The binder, a nanobody, covers a surface of a VOC family protein from Micrococcales that is built mainly of β-strands and their adjoining loops. Aromatic and aliphatic side chains lie there alongside polar and charged ones.

Target sequence: MIRLGMVTLDTTDPRTIAEWWAERVGGAVVFDADGWFCMVRAPDLPVALGFQKTDDPTPGKNRMHLDLDRSADVDRDALVREWVAAGAEHRGTRGDDSFSWDTFADPDGNEFCIGDPHE

Starting nanobody: QVQLQESGGGLVQAGGSLRLSCAASGNTSGISFMGWYRQAPGKEREFVAGIHGGSTFYADSVKGRFTISRDNAKNTVYLQMNSLKPEDTAVYYCAAFDFPTVTEYWGQGTQVTVSS

Here is the predicted structure of the unmutated complex.
Amino acid sequence: MIRLGMVTLDTTDPRTIAEWWAERVGGAVVFDADGWFCMVRAPDLPVALGFQKTDDPTPGKNRMHLDLDRSADVDRDALVREWVAAGAEHRGTRGDDSFSWDTFADPDGNEFCIGDPHE
Amino acid sequence: QVQLQESGGGLVQAGGSLRLSCAASGNTSGISFMGWYRQAPGKEREFVAGIHGGSTFYADSVKGRFTISRDNAKNTVYLQMNSLKPEDTAVYYCAAFDFPTVTEYWGQGTQVTVSS
Repeated sequence: MIRLGMVTLDTTDPRTIAEWWAERVGGAVVFDADGWFCMVRAPDLPVALGFQKTDDPTPGKNRMHLDLDRSADVDRDALVREWVAAGAEHRGTRGDDSFSWDTFADPDGNEFCIGDPHE
Repeated sequence: QVQLQESGGGLVQAGGSLRLSCAASGNTSGISFMGWYRQAPGKEREFVAGIHGGSTFYADSVKGRFTISRDNAKNTVYLQMNSLKPEDTAVYYCAAFDFPTVTEYWGQGTQVTVSS
């Protein structure tokens, strides 16, 4: 049996991006190997996020991205403003009135989505 | 609990090589990161090399000279130190991180002395 334990992103600066994600997801940097590798955990993340140092991350659009769900009690427009104020780049909204999601880039340029809550 | 036991330290002439080993015992199923740190007299402990999964990490001062590897079946990590310099003289500590309990474990350290 194989289990997913962590999703790891390559970065030139693990500490900076790990702290950003920790704040955004309501978690903490739980391990820091002197800035060469950082781990983030949060109560609502089913797996850890890892950030490992590389001198030359692959440029362009990331081949995998995270899909996050907004809590039902969080206003969508307020969330978009707050994530942009925190340093995310808003790249568009898709879907319709029944279900929508927003695509962002994190400070390293990795795309991810935050969508309406699922039932 | 996890216990770490380092071995392989000693005295070596500059330009020489040593291989450090660190065996982890106890409840090791949650160990996600293992690595080496060192502390020279009067200095702060500094990162040397680490391994997580298939990825390895090296401090700039040892890159190209040191190689870390891991035998997952034995829960053992190795540090091959080549082209040793007097500046590499330090106590070398093995460290492991257990992700489920968010706990760092440390060995007692092994002395490496590089003479000119």

Residues are numbered sequentially along each chain, without an antibody scheme. All structures and binding outcomes here are computed predictions, and none has been checked by experiment. In the starting model, binder F33, H52 and F57 gather around target F37, framework F47 meets target D34 and W36, and CDR3 lies over target V30, F31, M39, R41 and A48. Each trial mutates the best design so far and is compared with it.

For F99D, the first trial, predicted binding to the target is higher. In CDR3, the phenylalanine rests against target M39, R41 and A48. Aspartate keeps M39 and gives up A48, while forming a salt bridge and a backbone hydrogen bond with R41. These polar links probably outweigh the lost ring packing, and the mutation is carried forward.

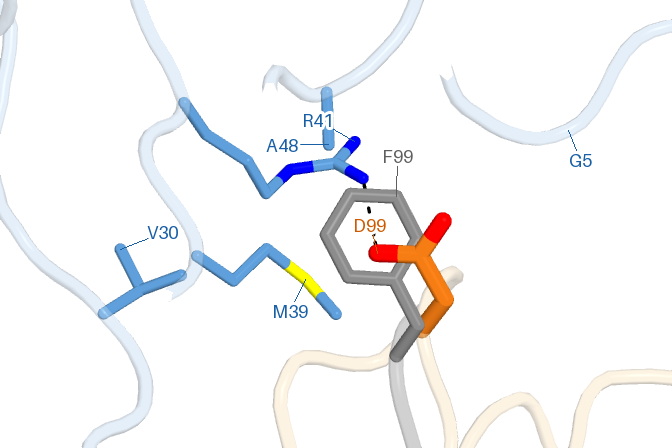
F99D near target M39, R41 and A48, with the old side chain in gray, the new one in orange and target residues in blue. These views use one predicted model apiece and draw its polar contacts as dashes; the description keeps to bonds found in a majority of the models.

In trial 2, F57M makes the nanobody a better predicted binder. In the preceding model this CDR2 phenylalanine lies against target Q52, whereas methionine reaches target F37. Binder F97 also picks up contact with target V30. A flexible nonpolar chain may settle against the target's ring more easily than a second rigid ring does. M57 is kept.

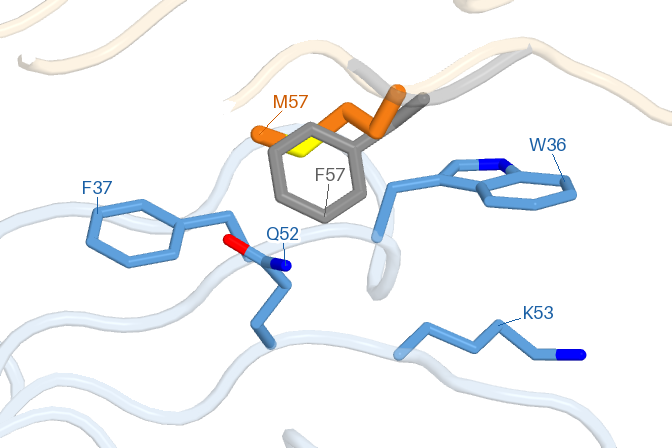
F57M with target W36, F37, Q52 and K53.

Trial 3 introduces F97M, which lowers predicted binding. Binder F97, in CDR3, spans a hydrophobic patch formed by target V30, F31 and M39. Methionine holds F31 and M39 but loses V30, suggesting that a narrow chain covers this patch less well than a flat ring. An added contact between binder H52 and target M6 does not compensate, and F97 stays.

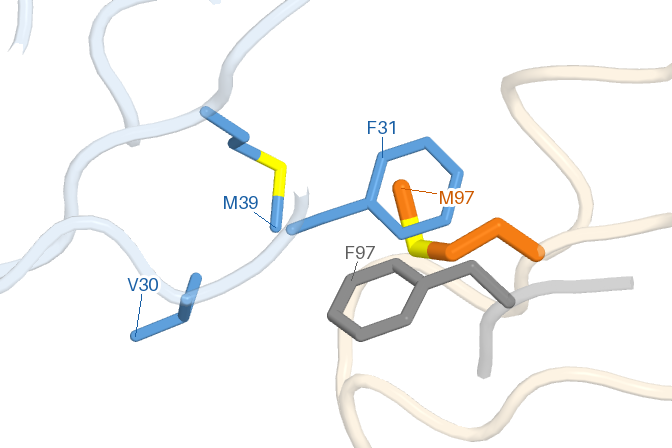
F97M with target V30, F31 and M39.

For A59V, in trial 4, modelled binding is about steady. Both alanine and valine at this CDR2 position rest on target W36. The extra methyl groups find no new partner, and alanine is retained.

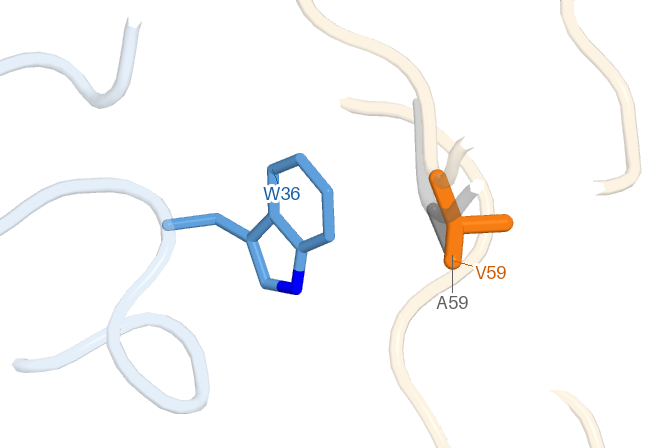
A59V beside target W36.

With S55H, in trial 5, the nanobody is expected to bind much as before. The CDR2 serine only grazes target Q52, and the larger histidine sits more fully against it. Closer contact with this polar residue brings no evident benefit, so S55 remains.

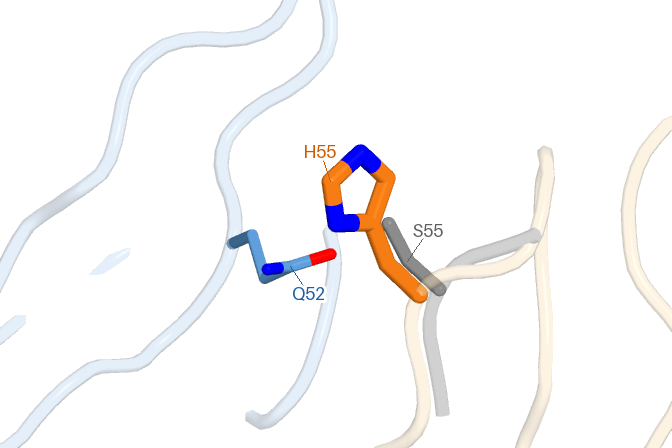
S55H beside target Q52.

In trial 6, D99L raises predicted binding. Leucine forfeits the salt bridge to target R41, but keeps the backbone hydrogen bond and the packing against that residue, and extends to target A48. Binder H52 meanwhile gains contact with target M6 and loses a hydrogen bond to target Q52. The charge pair is apparently dispensable, perhaps because leucine suits the aliphatic stem of arginine and avoids the cost of stripping water from a carboxylate. L99 joins M57 in the best design so far.

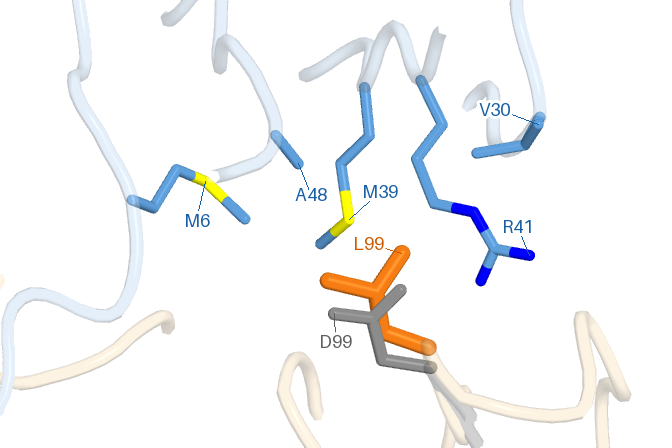
D99L with target M39, R41 and A48.

For L99V, in trial 7, computed binding is far lower. Valine preserves the backbone hydrogen bond and packing with target R41, but touches M39 in place of A48. Elsewhere, binder H52 regains its hydrogen bond to target Q52, and binder D60 no longer sits near the like charge of target D55. Both shifts look favorable, which points to valine's shorter reach or its branching next to the backbone as the likely cost. Leucine stays.

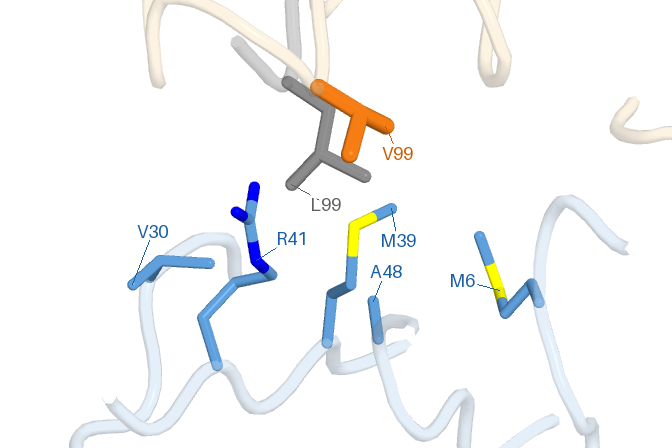
L99V with target M39, R41 and A48.

The mutation in trial 8, V102L, makes little difference to predicted binding. This CDR3 position contacts target V30 with either side chain. The longer leucine reaches nothing further and is not adopted.

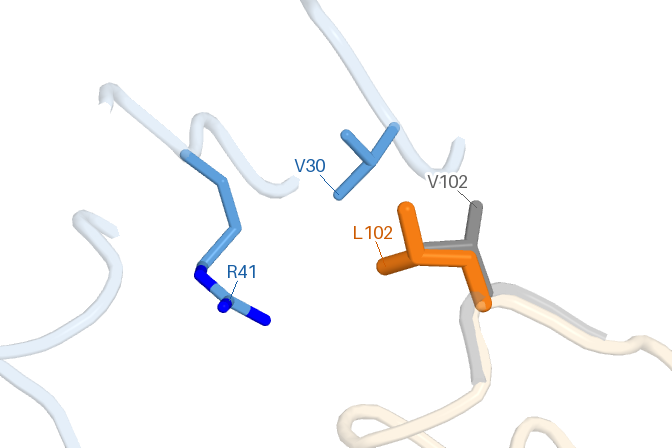
V102L with target V30 and R41.

In trial 9, F33I sharply lowers predicted binding. The CDR1 phenylalanine nestles among target F31, A33 and F37. With isoleucine, the nanobody cannot be placed reliably on the target, so there are no new contacts to interpret. A branched aliphatic group plausibly cannot replace a broad ring among these aromatic neighbors, and F33 is retained.

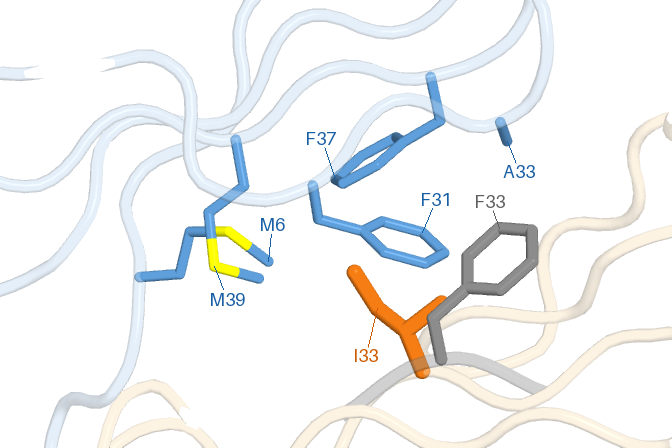
F33I with target F31, A33, F37 and M39.

For F33Q, in trial 10, expected binding is far lower, and the modelling again yields no trustworthy arrangement of the complex. Glutamine would put a polar amide where the ring meets target F31, A33 and F37. Together with the isoleucine result, this suggests that the site needs the size and shape of phenylalanine as well as a nonpolar surface. The mutation is discarded.

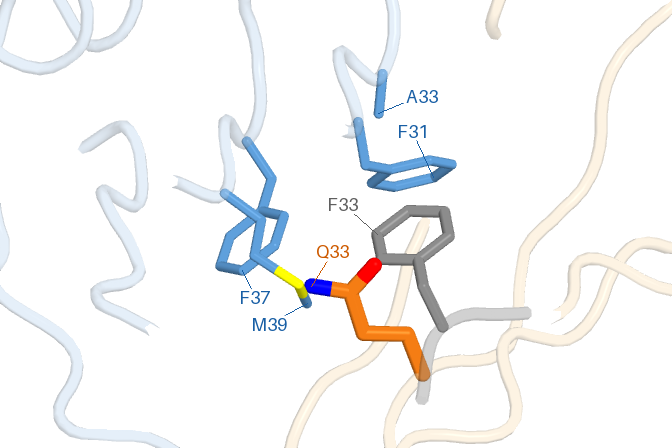
F33Q with target F31, A33, F37 and M39.

In trial 11, F97L makes the nanobody a much weaker predicted binder. Like methionine, leucine contacts target F31 and M39 but misses V30. The surroundings also shift: binder L99 loses its packing on target R41 and meets target G5, binder H52 reaches target T8, and binder S55 hydrogen bonds to target Q52. The ring may therefore help seat CDR3 as well as cover the patch. F97 stays.

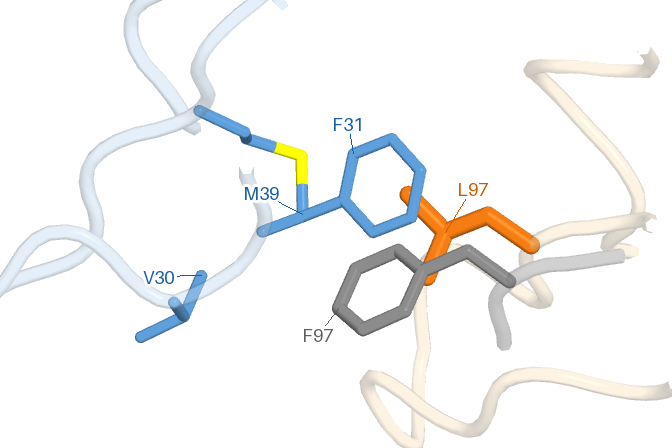
F97L with target V30, F31 and M39.

Trial 12 introduces Y58L, which keeps modelled binding roughly steady. Tyrosine and leucine at this CDR2 position each make only glancing contact with target W36, so the exchange probably alters little at the interface. Y58 is kept.

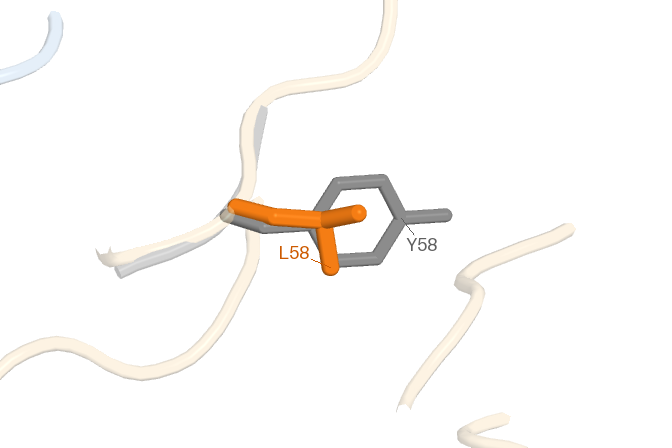
Y58L, with no target residue near enough to be drawn.

For F97R, in trial 13, predicted binding is far lower. The phenylalanine covers target V30, F31 and M39, whereas the arginine variant has no dependable docked structure. Burying a charge against this nonpolar patch would be costly, although no modelled contacts are available to confirm that explanation. The mutation is dropped.

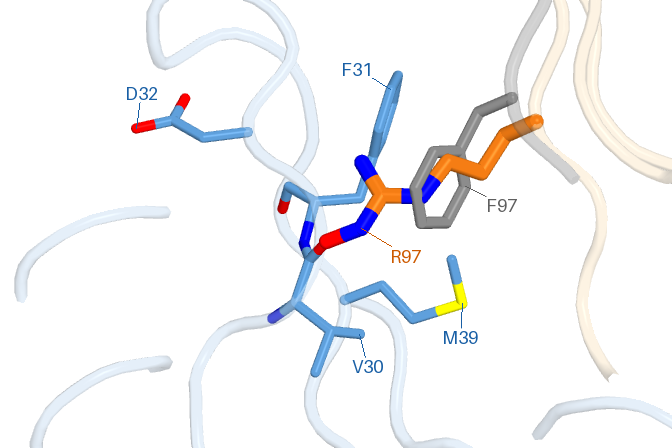
F97R with target V30, F31, D32 and M39.

With F97Y, in trial 14, the nanobody is predicted to bind less well. Tyrosine keeps a ring on target F31 and M39, but replaces packing against V30 with a hydrogen bond to its backbone. Binder V102 also loses touch with target V30. Accommodating the hydroxyl seems to cost more in nonpolar contact than the bond returns, and phenylalanine remains.

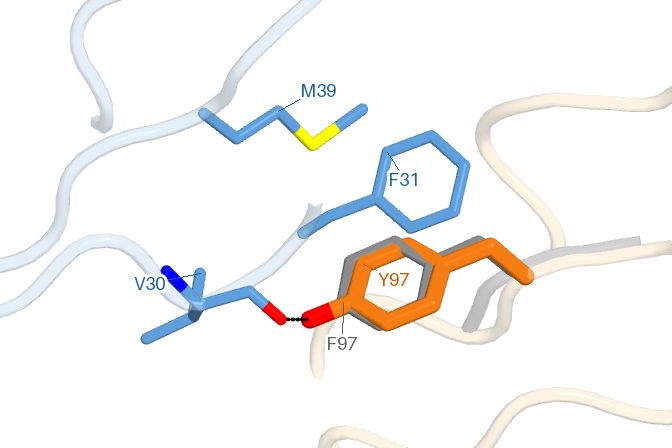
F97Y with target V30, F31 and M39.

In trial 15, L99I lowers computed binding. Isoleucine retains the backbone hydrogen bond to target R41, but its side chain lies on M39 instead of R41 and A48. Because the two residues are isomers, shape is the likely cause. Isoleucine and valine both branch at the β-carbon, and the shorter valine fares worse. L99 is retained.

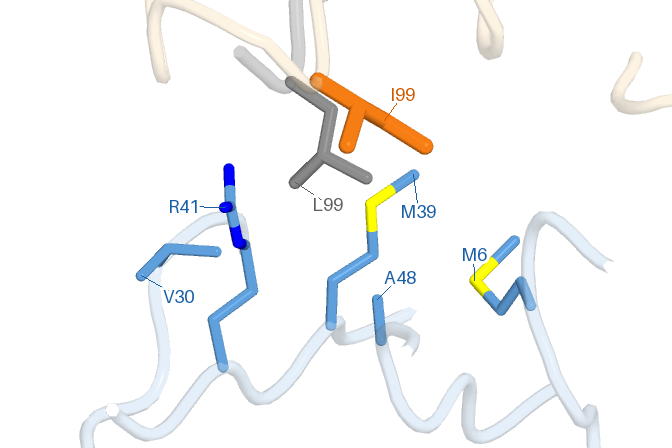
L99I with target M39, R41 and A48.

For S32R+F97M, in trial 16, predicted binding is much lower. In CDR1, serine skims target M39, and arginine only brushes target G5 and M6. M97 again misses target V30. Binder M57 loses its packing on target F37, as does binder L99 on target R41. Binder H52 gains contact with target T8, and both it and binder S55 gain hydrogen bonds to target Q52. F97M alone was less damaging, but in a design carrying D99, so the extra loss cannot be assigned cleanly to S32R. Neither mutation is kept.

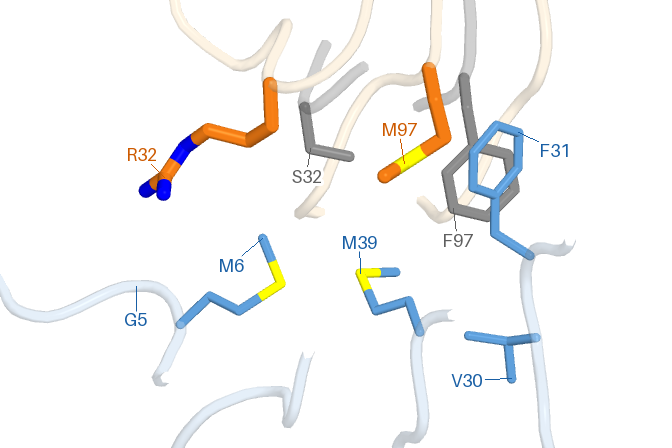
S32R+F97M with target G5, M6, V30, F31 and M39.

In trial 17, M34S+M57I makes the nanobody a better predicted binder. Position 34, in CDR1, has no persistent target contact as either methionine or serine. At position 57, methionine touches target F37 and Q52 in the preceding model, and isoleucine keeps both while adding W36. Binder H52 also gains contact with target T8 and a hydrogen bond to target Q52. Fuller coverage of the neighboring target rings is a plausible explanation, but M34S could act indirectly, and neither mutation is tested alone. Both are carried forward.

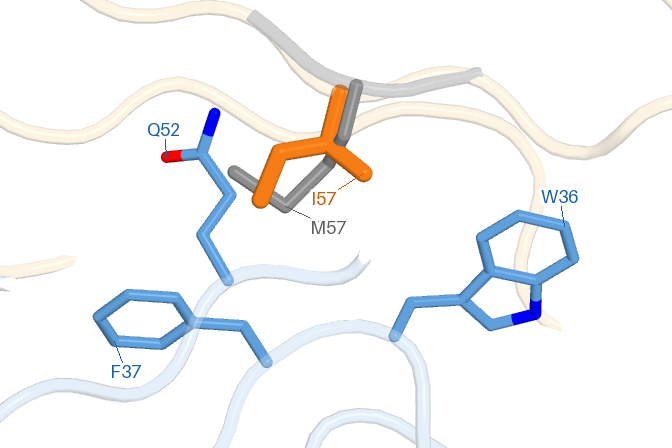
M57I with target W36, F37 and Q52.

Trial 18 applies Y58L to this updated design, where it leaves predicted binding about steady. Either side chain again only grazes target W36. A new contact between binder Y37 and target D34 brings no clear advantage, and Y58 stays.

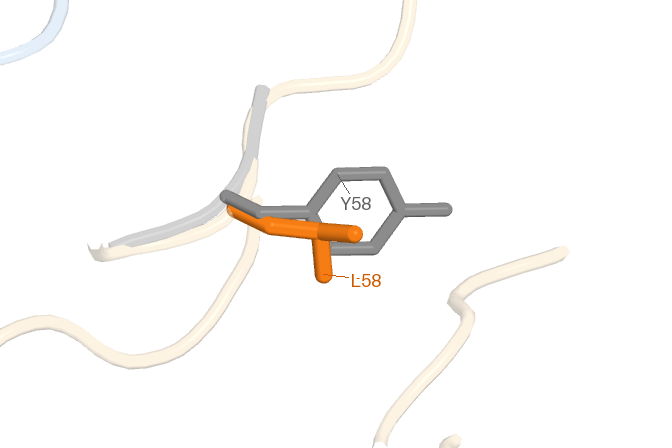
Y58L, with no target residue within drawing distance.

The best design overall is that of trial 17, which differs from the start by M34S+F57I+F99L. It is predicted to bind far better than the starting nanobody, and its interface is modelled with confidence.

Final nanobody: QVQLQESGGGLVQAGGSLRLSCAASGNTSGISFSGWYRQAPGKEREFVAGIHGGSTIYADSVKGRFTISRDNAKNTVYLQMNSLKPEDTAVYYCAAFDLPTVTEYWGQGTQVTVSS

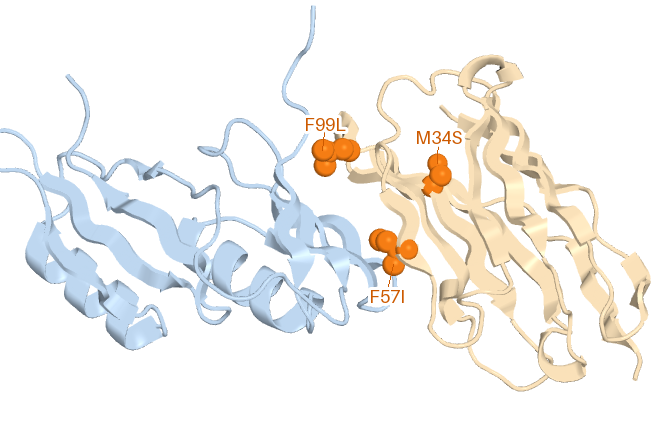
The whole final complex, with the target in pale blue, the binder in pale orange and the side chains that differ from the start as orange spheres.

The predictions favor a binder that meets this target with closely fitted nonpolar side chains. Phenylalanine is preferred at binder position 33, against target F31, A33 and F37, and at position 97, across target V30, F31 and M39. Leucine is the best residue tried at position 99, where it lies against target R41 and forms a backbone hydrogen bond with it. Position 57 favors a nonaromatic hydrophobic chain that reaches target F37, and the best design has isoleucine there, together with S34. Binder F47 on target A33, D34 and W36, binder H52 on target M6, T8, F37 and Q52, and a salt bridge from binder K63 to target D55 also line the modelled interface. None of these is mutated, nor is binder D60, whose like charge lies near target D55.

The substitutions tried at binder positions 55, 58, 59 and 102 change predicted binding little. The predictions disfavor removing the ring at position 33 or 97, adding a hydroxyl or a positive charge at 97, and placing a β-branched residue at 99. In these models, extra hydrogen bonds do not make up for lost packing against target V30.